# Mutating an antibody Fv against ArfGAP with dual PH domains 2

The target was a segment of the primate protein ArfGAP with dual PH domains 2. The site combined an exposed hydrophobic patch with several basic side chains and an acidic loop.

Target sequence: MGDRERNKKRLLELLQAAGTGNAHCADCGAADPDWASYKLGIFICLNCSGVHRNFPDISKVKSVRLDFWDDSIVEGLKGTMDSS

Starting Fv: VH: EVQLVESGAEVKKPGASVKVSCKASGYTSTDSLIHWVRQAPGQRLEWMGWIHDESPDTKYSQKFQDRVTITRDTSASTAYMELSSLRSEDTAIYYCARLETEYDSDSDGVVLIGLAYWGQGTLVTVSS VL: QSALTQPASVSGSPGQSITISCTGTSSDIGGNNYVSWFQQHPGKAPKLMLYDVSKRASGVSSRFSGSKSGNTASLTISGLQAEDEADYYCSSIVSGFRTVFGGGTKLTVL

In silico complex, binder last:
Amino acid sequence: MGDRERNKKRLLELLQAAGTGNAHCADCGAADPDWASYKLGIFICLNCSGVHRNFPDISKVKSVRLDFWDDSIVEGLKGTMDSS
Amino acid sequence: EVQLVESGAEVKKPGASVKVSCKASGYTSTDSLIHWVRQAPGQRLEWMGWIHDESPDTKYSQKFQDRVTITRDTSASTAYMELSSLRSEDTAIYYCARLETEYDSDSDGVVLIGLAYWGQGTLVTVSS
Amino acid sequence: QSALTQPASVSGSPGQSITISCTGTSSDIGGNNYVSWFQQHPGKAPKLMLYDVSKRASGVSSRFSGSKSGNTASLTISGLQAEDEADYYCSSIVSGFRTVFGGGTKLTVL
């Protein structure tokens, strides 16, 4: 089981965790966000991820399902989410 | 460049199942999704679902979720779509299509292009 | 499952410009820019022509252009040619990477 598959599973679990609000885009409230700003510690929808790319100094976005996520990026996302 | 080759035409009776294969070849630097889209004669394109390139992650259209199963054999670079409990209205051409993406070094993430790669289509005929 | 609304048919003469509309809602066309257009000749798989509303796919002629206003996307084909006669579909990629297609428009070149 490679790091890629493990980390994707970890992200999907975070996205689906009950009571966290992560099942809706943090910016616009749209259901089923598939993207994360790992600098801001939030899940966001496809459209808002495009907006975030215009502001790379404050937000770094990756696709939960399509991008490679190494351990440090996943831990950083979790840490930022926990502290906000 | 990715190429998608689908299995041959099928003739089925009502109540049977069909399983269409989609073999991908070519090189990509990013993971993506294999979509399944069907088109009945003279009708519009109809999205059925997708499967991730490298994991069992799937998503299904609400219309088909009770009858469709999308799977893959990663070692053969092949995705499969199985539709059960066939009816005459399931007569259609079944396409696989791969979502094209591009790596953007500025964002360190993928940017979507669209369904750029399509199989040649598999005709499934359901008749008694 | 929702569908995007397109006119059933449009026609034009060689050299003219035509426009095909694609109307949805704030959740598919109005709310995002992942709008694509496909050309489909009889017996062939769809071909991606435009993506991101207005970007041309590789190898697609500059005669094809796209735009969006509110909940309506538009495909414009200028300098109409006989080989442009085909079916055209719009689509939108929405949450969960689900795809919504339009009903299709038959373009006839007279």
């Amino acid at each position: 089981m490679g790091d890629r598959e493990r980390n994707k599973k970890r992200l999907l679990e975070l996205l689906q965790a009950a009571g966290t609000g992560n099942a809706h885009c943090a910016d616009c409230g749209a259901a089923d966000p598939d993207w994360a700003s790992y600098k801001l510690g939030i899940f966001i929808c496809l459209n808002c991820s495009g907006v975030h790319r215009n502001f790379p100094d404050i937000s770094k976005v990756k696709s939960v399902r399509l991008d490679f996520w190494d351990d440090s990026i996943v831990e950083g996302l979790k840490g930022t989410m926990d502290s906000s | 460049e990715v190429q998608l080759v689908e299995s041959g035409a099928e003739v089925k009776k009502p109540g049977a199942s069909v399983k269409v294969s989609c073999k991908a070849s070519g090189y990509t630097s990013t993971d993506s999704l294999i979509h399944w889209v069907r088109q009945a004669p003279g009708q519009r394109l109809e999205w059925m679902g997708w499967i991730h390139d490298e994991s069992p992650d799937t998503k299904y259209s609400q219309k088909f979720q009770d009858r469709v199963t999308i799977t893959r054999d990663t070692s053969a670079s092949t995705a499969y779509m199985e539709l059960s409990s066939l009816r005459s209205e399931d007569t259609a051409i079944y396409y696989c299509a791969r979502l094209e993406t591009e790596y953007d070094s500025d964002s360190d993430g993928v940017v979507l292009i669209g369904l750029a790669y399509w199989g040649q289509g598999t005709l499934v005929t359901v008749s008694s | 499952q929702s569908a995007l609304t397109q006119p059933a048919s449009v026609s034009g003469s060689p050299g003219q410009s035509i426009t095909i509309s694609c109307t949805g809602t704030s959740s598919d066309i109005g709310g995002n820019n992942y709008v694509s257009w496909f050309q489909q000749h009889p017996g062939k798989a769809p071909k991606l022509m435009l993506y991101d509303v207005s970007k041309r796919a590789s190898g697609v002629s500059s005669r094809f252009s796209g735009s969006k206003s509110g909940n309506t996307a538009s495909l414009t084909i200028s300098g109409l040619q006989a080989e442009d006669e085909a079916d055209y579909y719009c689509s939108s990629i929405v949450s969960g990477f689900r795809t919504v297609f339009g009903g299709g428009t038959k373009l006839t070149v007279l």

HC and LC mark the binder's heavy and light chains, and residues without a chain label belong to the target. Numbering is sequential along each chain. All structures and effects on binding described here were predicted by a model, not measured in a laboratory.

## HC D31Y and HC L99N

This variant was a poorer predicted binder than the start. In CDR-H1, HC Y31 traded a salt bridge with R4 for packing against L66, D67 and F68, while HC N99 in CDR-H3 lost a faint contact with L66. Either mutation could have been responsible.

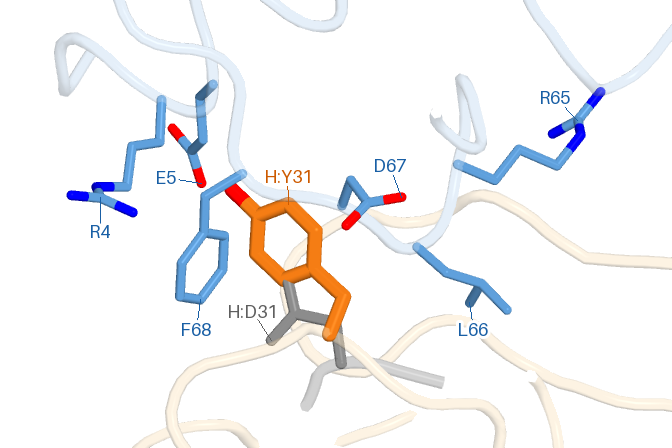
HC D31Y near R4, L66, D67 and F68, with the old side chain gray, the new one orange and target residues blue. These views use one predicted model apiece and draw its polar contacts as dashes; a bond that most other predictions lack is treated as absent in the text.

## HC L112I and LC F97W

Predicted binding stayed about the same. HC I112 only grazed W35 and L46, where leucine had packed. In CDR-L3, LC W97 still covered D34, W35 and L66 and exchanged R65 for L46, so it may have done much the same job as phenylalanine.

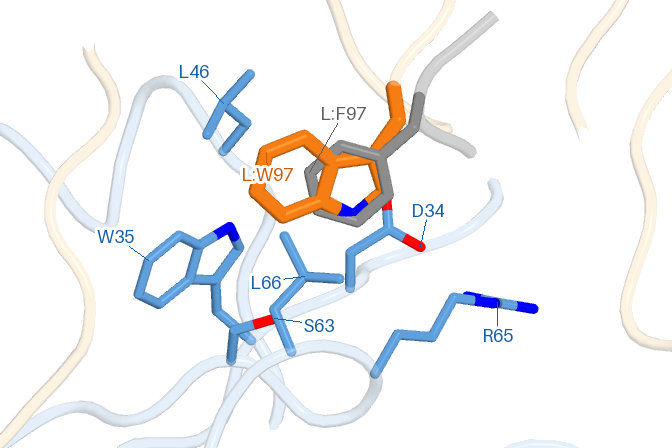
LC F97W with D34, W35, L46, R65 and L66.

## HC L99W

The calculation disfavored this mutation. Leucine had brushed L66, and tryptophan made no lasting target contact. So small a difference explains little, although leucine may help support the shape of CDR-H3.

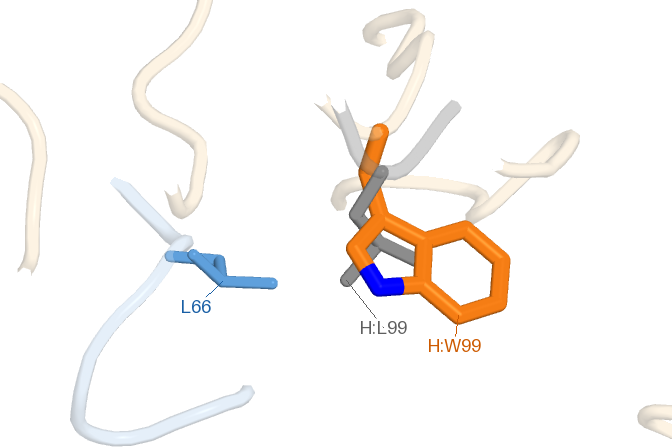
HC L99W beside L66.

## HC S107D and LC S95R

The pair gave a better predicted binder and became the best design so far. HC D107 lost serine's hydrogen bond to R53, while LC R95 kept the bond to the A31 backbone. HC G109 gained a backbone hydrogen bond with V61, though HC D108 lost its salt bridge with K62.

Both new charges may have suited their surroundings, with aspartate near the basic K60 and K62 and arginine near the acidic D32 and D34. Neither was tested alone.

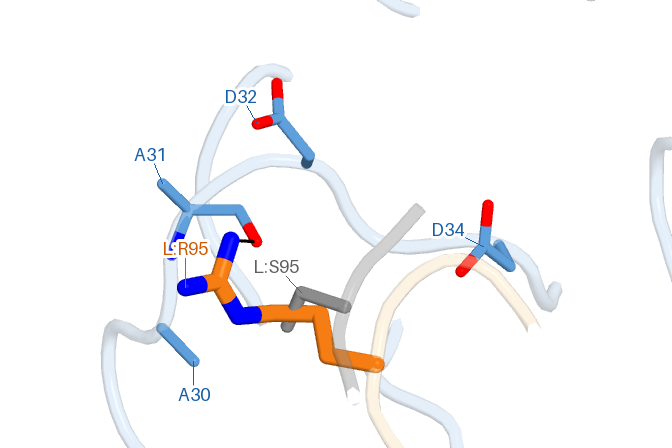
LC S95R beside A30, A31, D32 and D34.

## HC D31N

This variant was expected to be a stronger binder, and the mutation was carried forward. Asparagine gave up the R4 salt bridge but hydrogen-bonded to the backbone of L66 and D67 and lay against L66 and F68. HC Y103 also gained a bond to the L66 backbone. Unlike aspartate, an amide side chain can donate hydrogen bonds, which probably suited this exposed main chain.

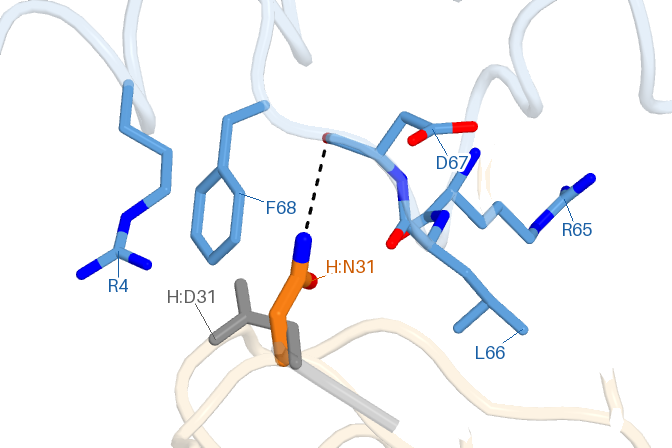
HC D31N with R4, L66, D67 and F68.

## HC S55T and LC Y34F

Together these made a poorer predicted binder than the best design so far. In CDR-H2, HC T55 rested against K8 without serine's hydrogen bond. LC F34 stayed on L46, but LC S27 lost its backbone bond to N47. Either missing polar contact could have mattered.

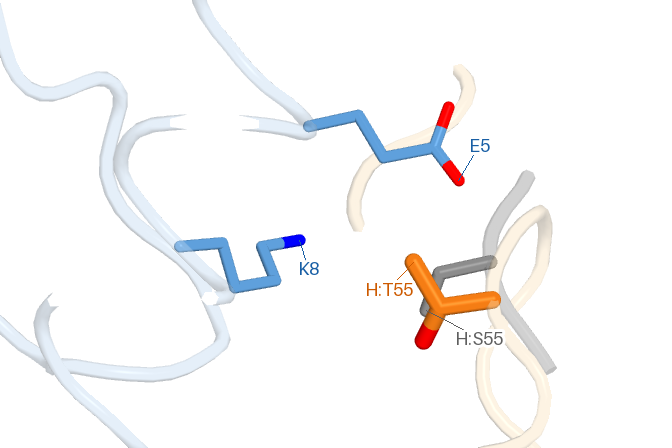
HC S55T near E5 and K8.

## HC E54L and HC V110A

The result was expected to be a weaker binder. HC L54 replaced a salt bridge to R4 with packing against F68. HC A110 retained its backbone bonds to R53 and D67 but lost valine's packing against W35, L66 and D67. The costs of the two losses could not be separated.

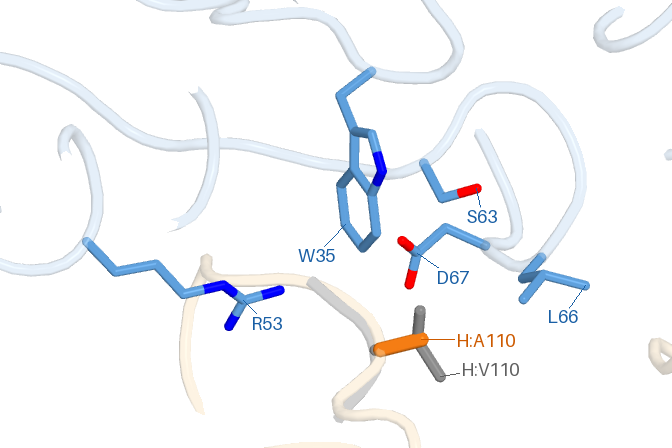
HC V110A among W35, R53, L66 and D67.

## LC G96N

The calculation favored this mutation, and it joined the best design so far. Glycine had offered only a backbone hydrogen bond to D34, whereas asparagine bonded to both D34 and the D32 backbone. A compact, neutral donor seemed to fit the acidic loop. Elsewhere, HC T30 gained a hydrogen bond to R4.

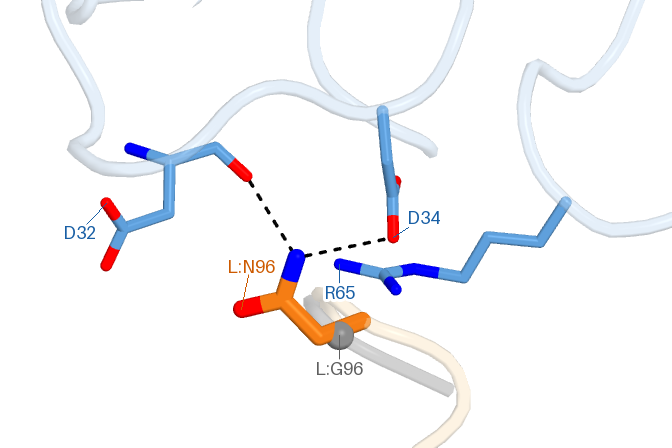
LC G96N with D32, D34 and R65.

## HC Y103H

The prediction was essentially unchanged, so tyrosine stayed. It had bonded to the L66 backbone and leaned on D67, while histidine hydrogen-bonded to D67 instead. One set of CDR-H3 contacts apparently compensated for the other.

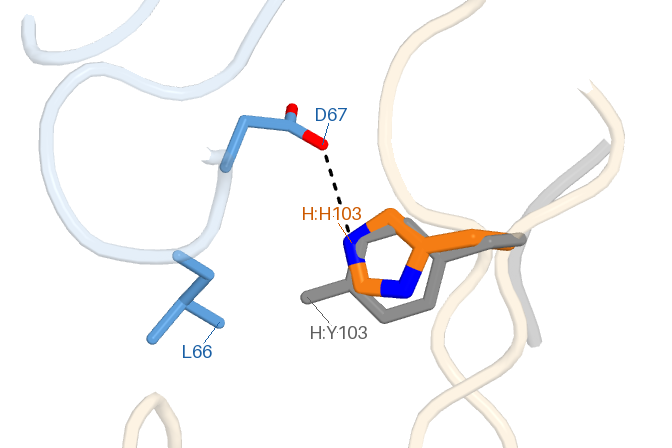
HC Y103H beside L66 and D67.

## LC N96E

Glutamate made a far poorer predicted binder. It kept a backbone bond to D34 but lost the bond to D32 and put a negative charge beside that aspartate. Neighboring LC R95 also lost its bond to A31. Repulsion from the acidic loop was the likely cause.

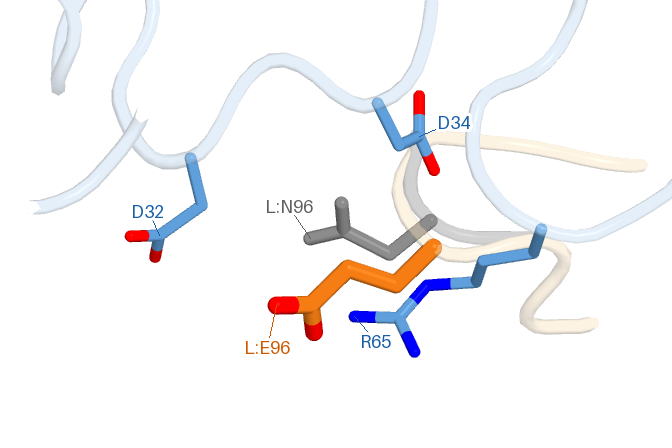
LC N96E with D32, D34 and R65.

## HC L33Y and LC V94A

This pair was strongly disfavored by the calculation. HC Y33 reached R65 as well as L66, but HC W50 lost its packing against R65 and HC H52 its bond to that residue's backbone. LC position 94 only skimmed L46 either way. The tyrosine may have crowded its neighbors, though a structural cost from the alanine could not be excluded.

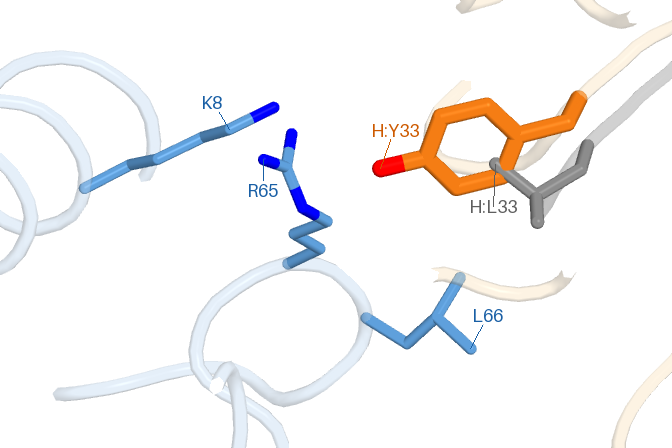
HC L33Y near K8, R65 and L66.

## LC T99S

The calculation had no clear preference, and threonine was retained. Neither residue made sustained contact with the target from this CDR-L3 position.

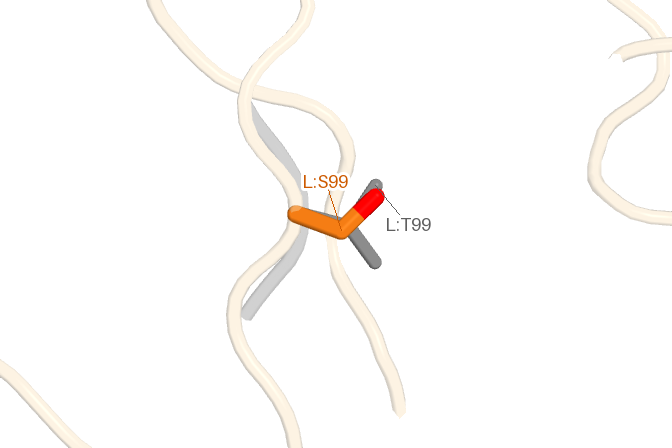
LC T99S, with no target residue close enough to show.

## HC G109W and LC Y34F

A much weaker binder was expected from this combination. HC W109 lay against W35 and R53 but lost glycine's backbone bonds to R53 and V61. The backbone bonds from HC D107 to Y38 and HC V110 to R53 also disappeared, while LC F34 remained on L46. This suggested that the CDR-H3 conformation depended on glycine, although neither mutation was isolated.

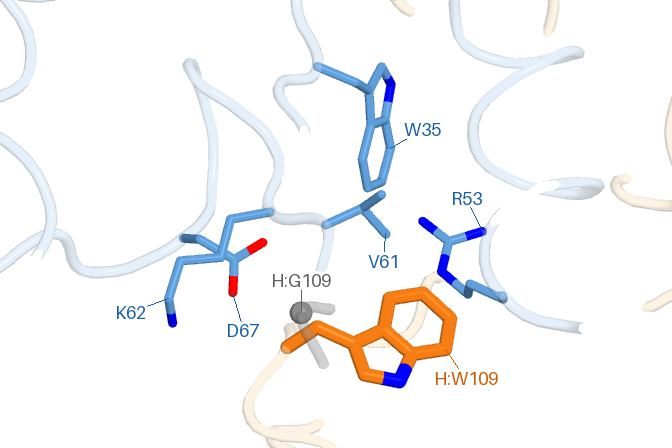
HC G109W among W35, R53, V61 and K62.

## HC D57V

Valine gave a poorer predicted binder. The CDR-H2 aspartate had formed salt bridges with both K8 and R65, whereas valine scarcely reached R65. HC S55 also lost its bond to K8. A nonpolar side chain presumably could not replace a carboxylate between two positive charges.

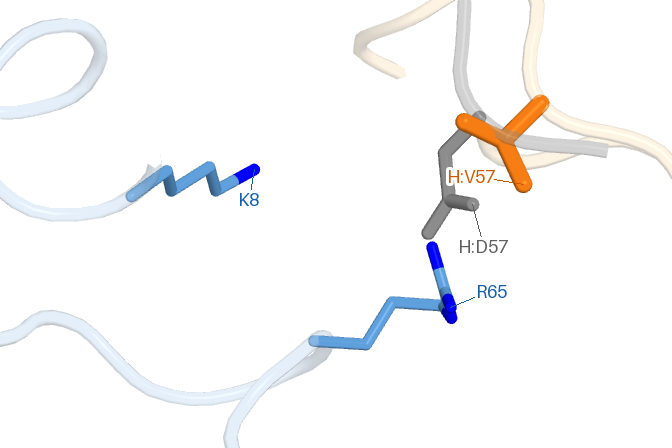
HC D57V with K8 and R65.

## HC L33F and HC D57G

The calculation disfavored this variant. Glycine removed both salt bridges, and HC F33 added contact with R65 while HC W50 and HC H52 lost their original interactions there, as had happened with tyrosine. Lost charge, aromatic crowding or both may have contributed.

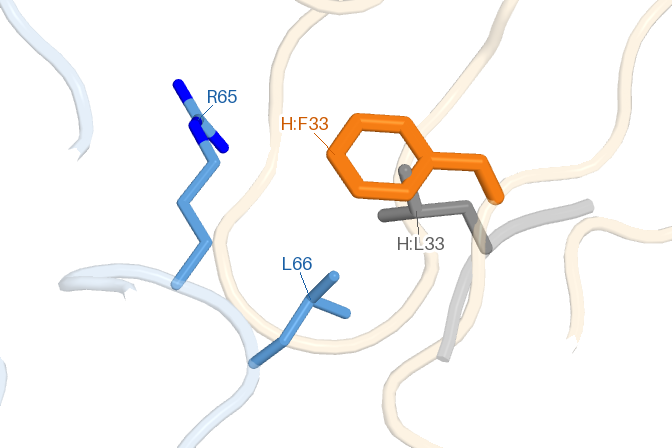
HC L33F beside R65 and L66.

## LC N96H

With histidine, the design was expected to be a weaker binder. The ring packed against D32 and D34 and the bond to the D32 backbone survived, but D34 was now bonded through the binder's backbone. Bonds from HC T30 to R4 and LC N32 to N47 were also lost. Asparagine's smaller amide probably offered better geometry.

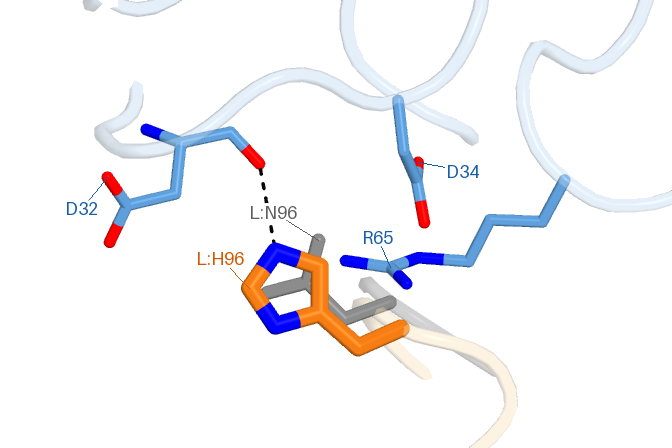
LC N96H with D32, D34 and R65.

## The final design

The best design overall carried HC D31N, HC S107D, LC S95R and LC G96N. It was a far better predicted binder than the start, with a confidently modelled interface.

Final Fv: VH: EVQLVESGAEVKKPGASVKVSCKASGYTSTNSLIHWVRQAPGQRLEWMGWIHDESPDTKYSQKFQDRVTITRDTSASTAYMELSSLRSEDTAIYYCARLETEYDSDDDGVVLIGLAYWGQGTLVTVSS VL: QSALTQPASVSGSPGQSITISCTGTSSDIGGNNYVSWFQQHPGKAPKLMLYDVSKRASGVSSRFSGSKSGNTASLTISGLQAEDEADYYCSSIVRNFRTVFGGGTKLTVL

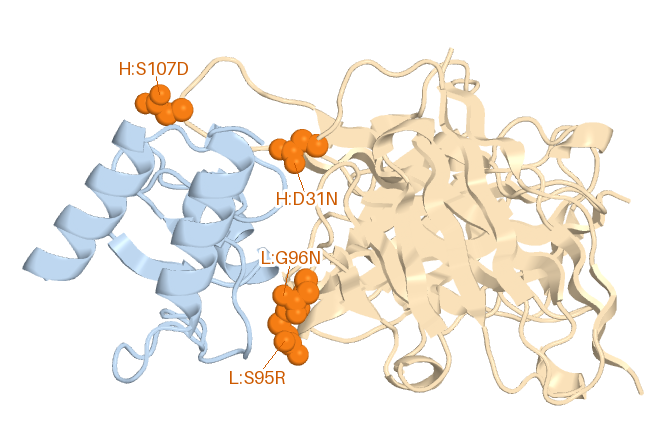
The final complex, with the target pale blue, the binder pale orange and side chains that differ from the start as orange spheres.

## What this target wants from a binder

The predictions favored neutral amides against the target's loops: HC N31 at the L66 backbone and LC N96 at D32 and D34. They also favored complementary charge, most clearly HC D57 between K8 and R65, with HC D107 and LC R95 supported only as a pair.

In the preferred model, HC L33, HC V110, LC Y34 and LC F97 covered the hydrophobic patch of W35, L46 and L66. HC W50 and HC H52 held R65, HC E54 and HC S55 engaged R4 and K8, and the backbone around HC G109 bonded to R53 and V61.

The calculations argued against an acid or, less strongly, histidine at LC 96, against removing the charge at HC 57, and against tryptophan at HC 99. Aromatics at HC 33 and HC 109 also appeared unfavorable, though they were only tested alongside other mutations. Extra packing tended not to help predicted binding when existing hydrogen bonds were lost with it.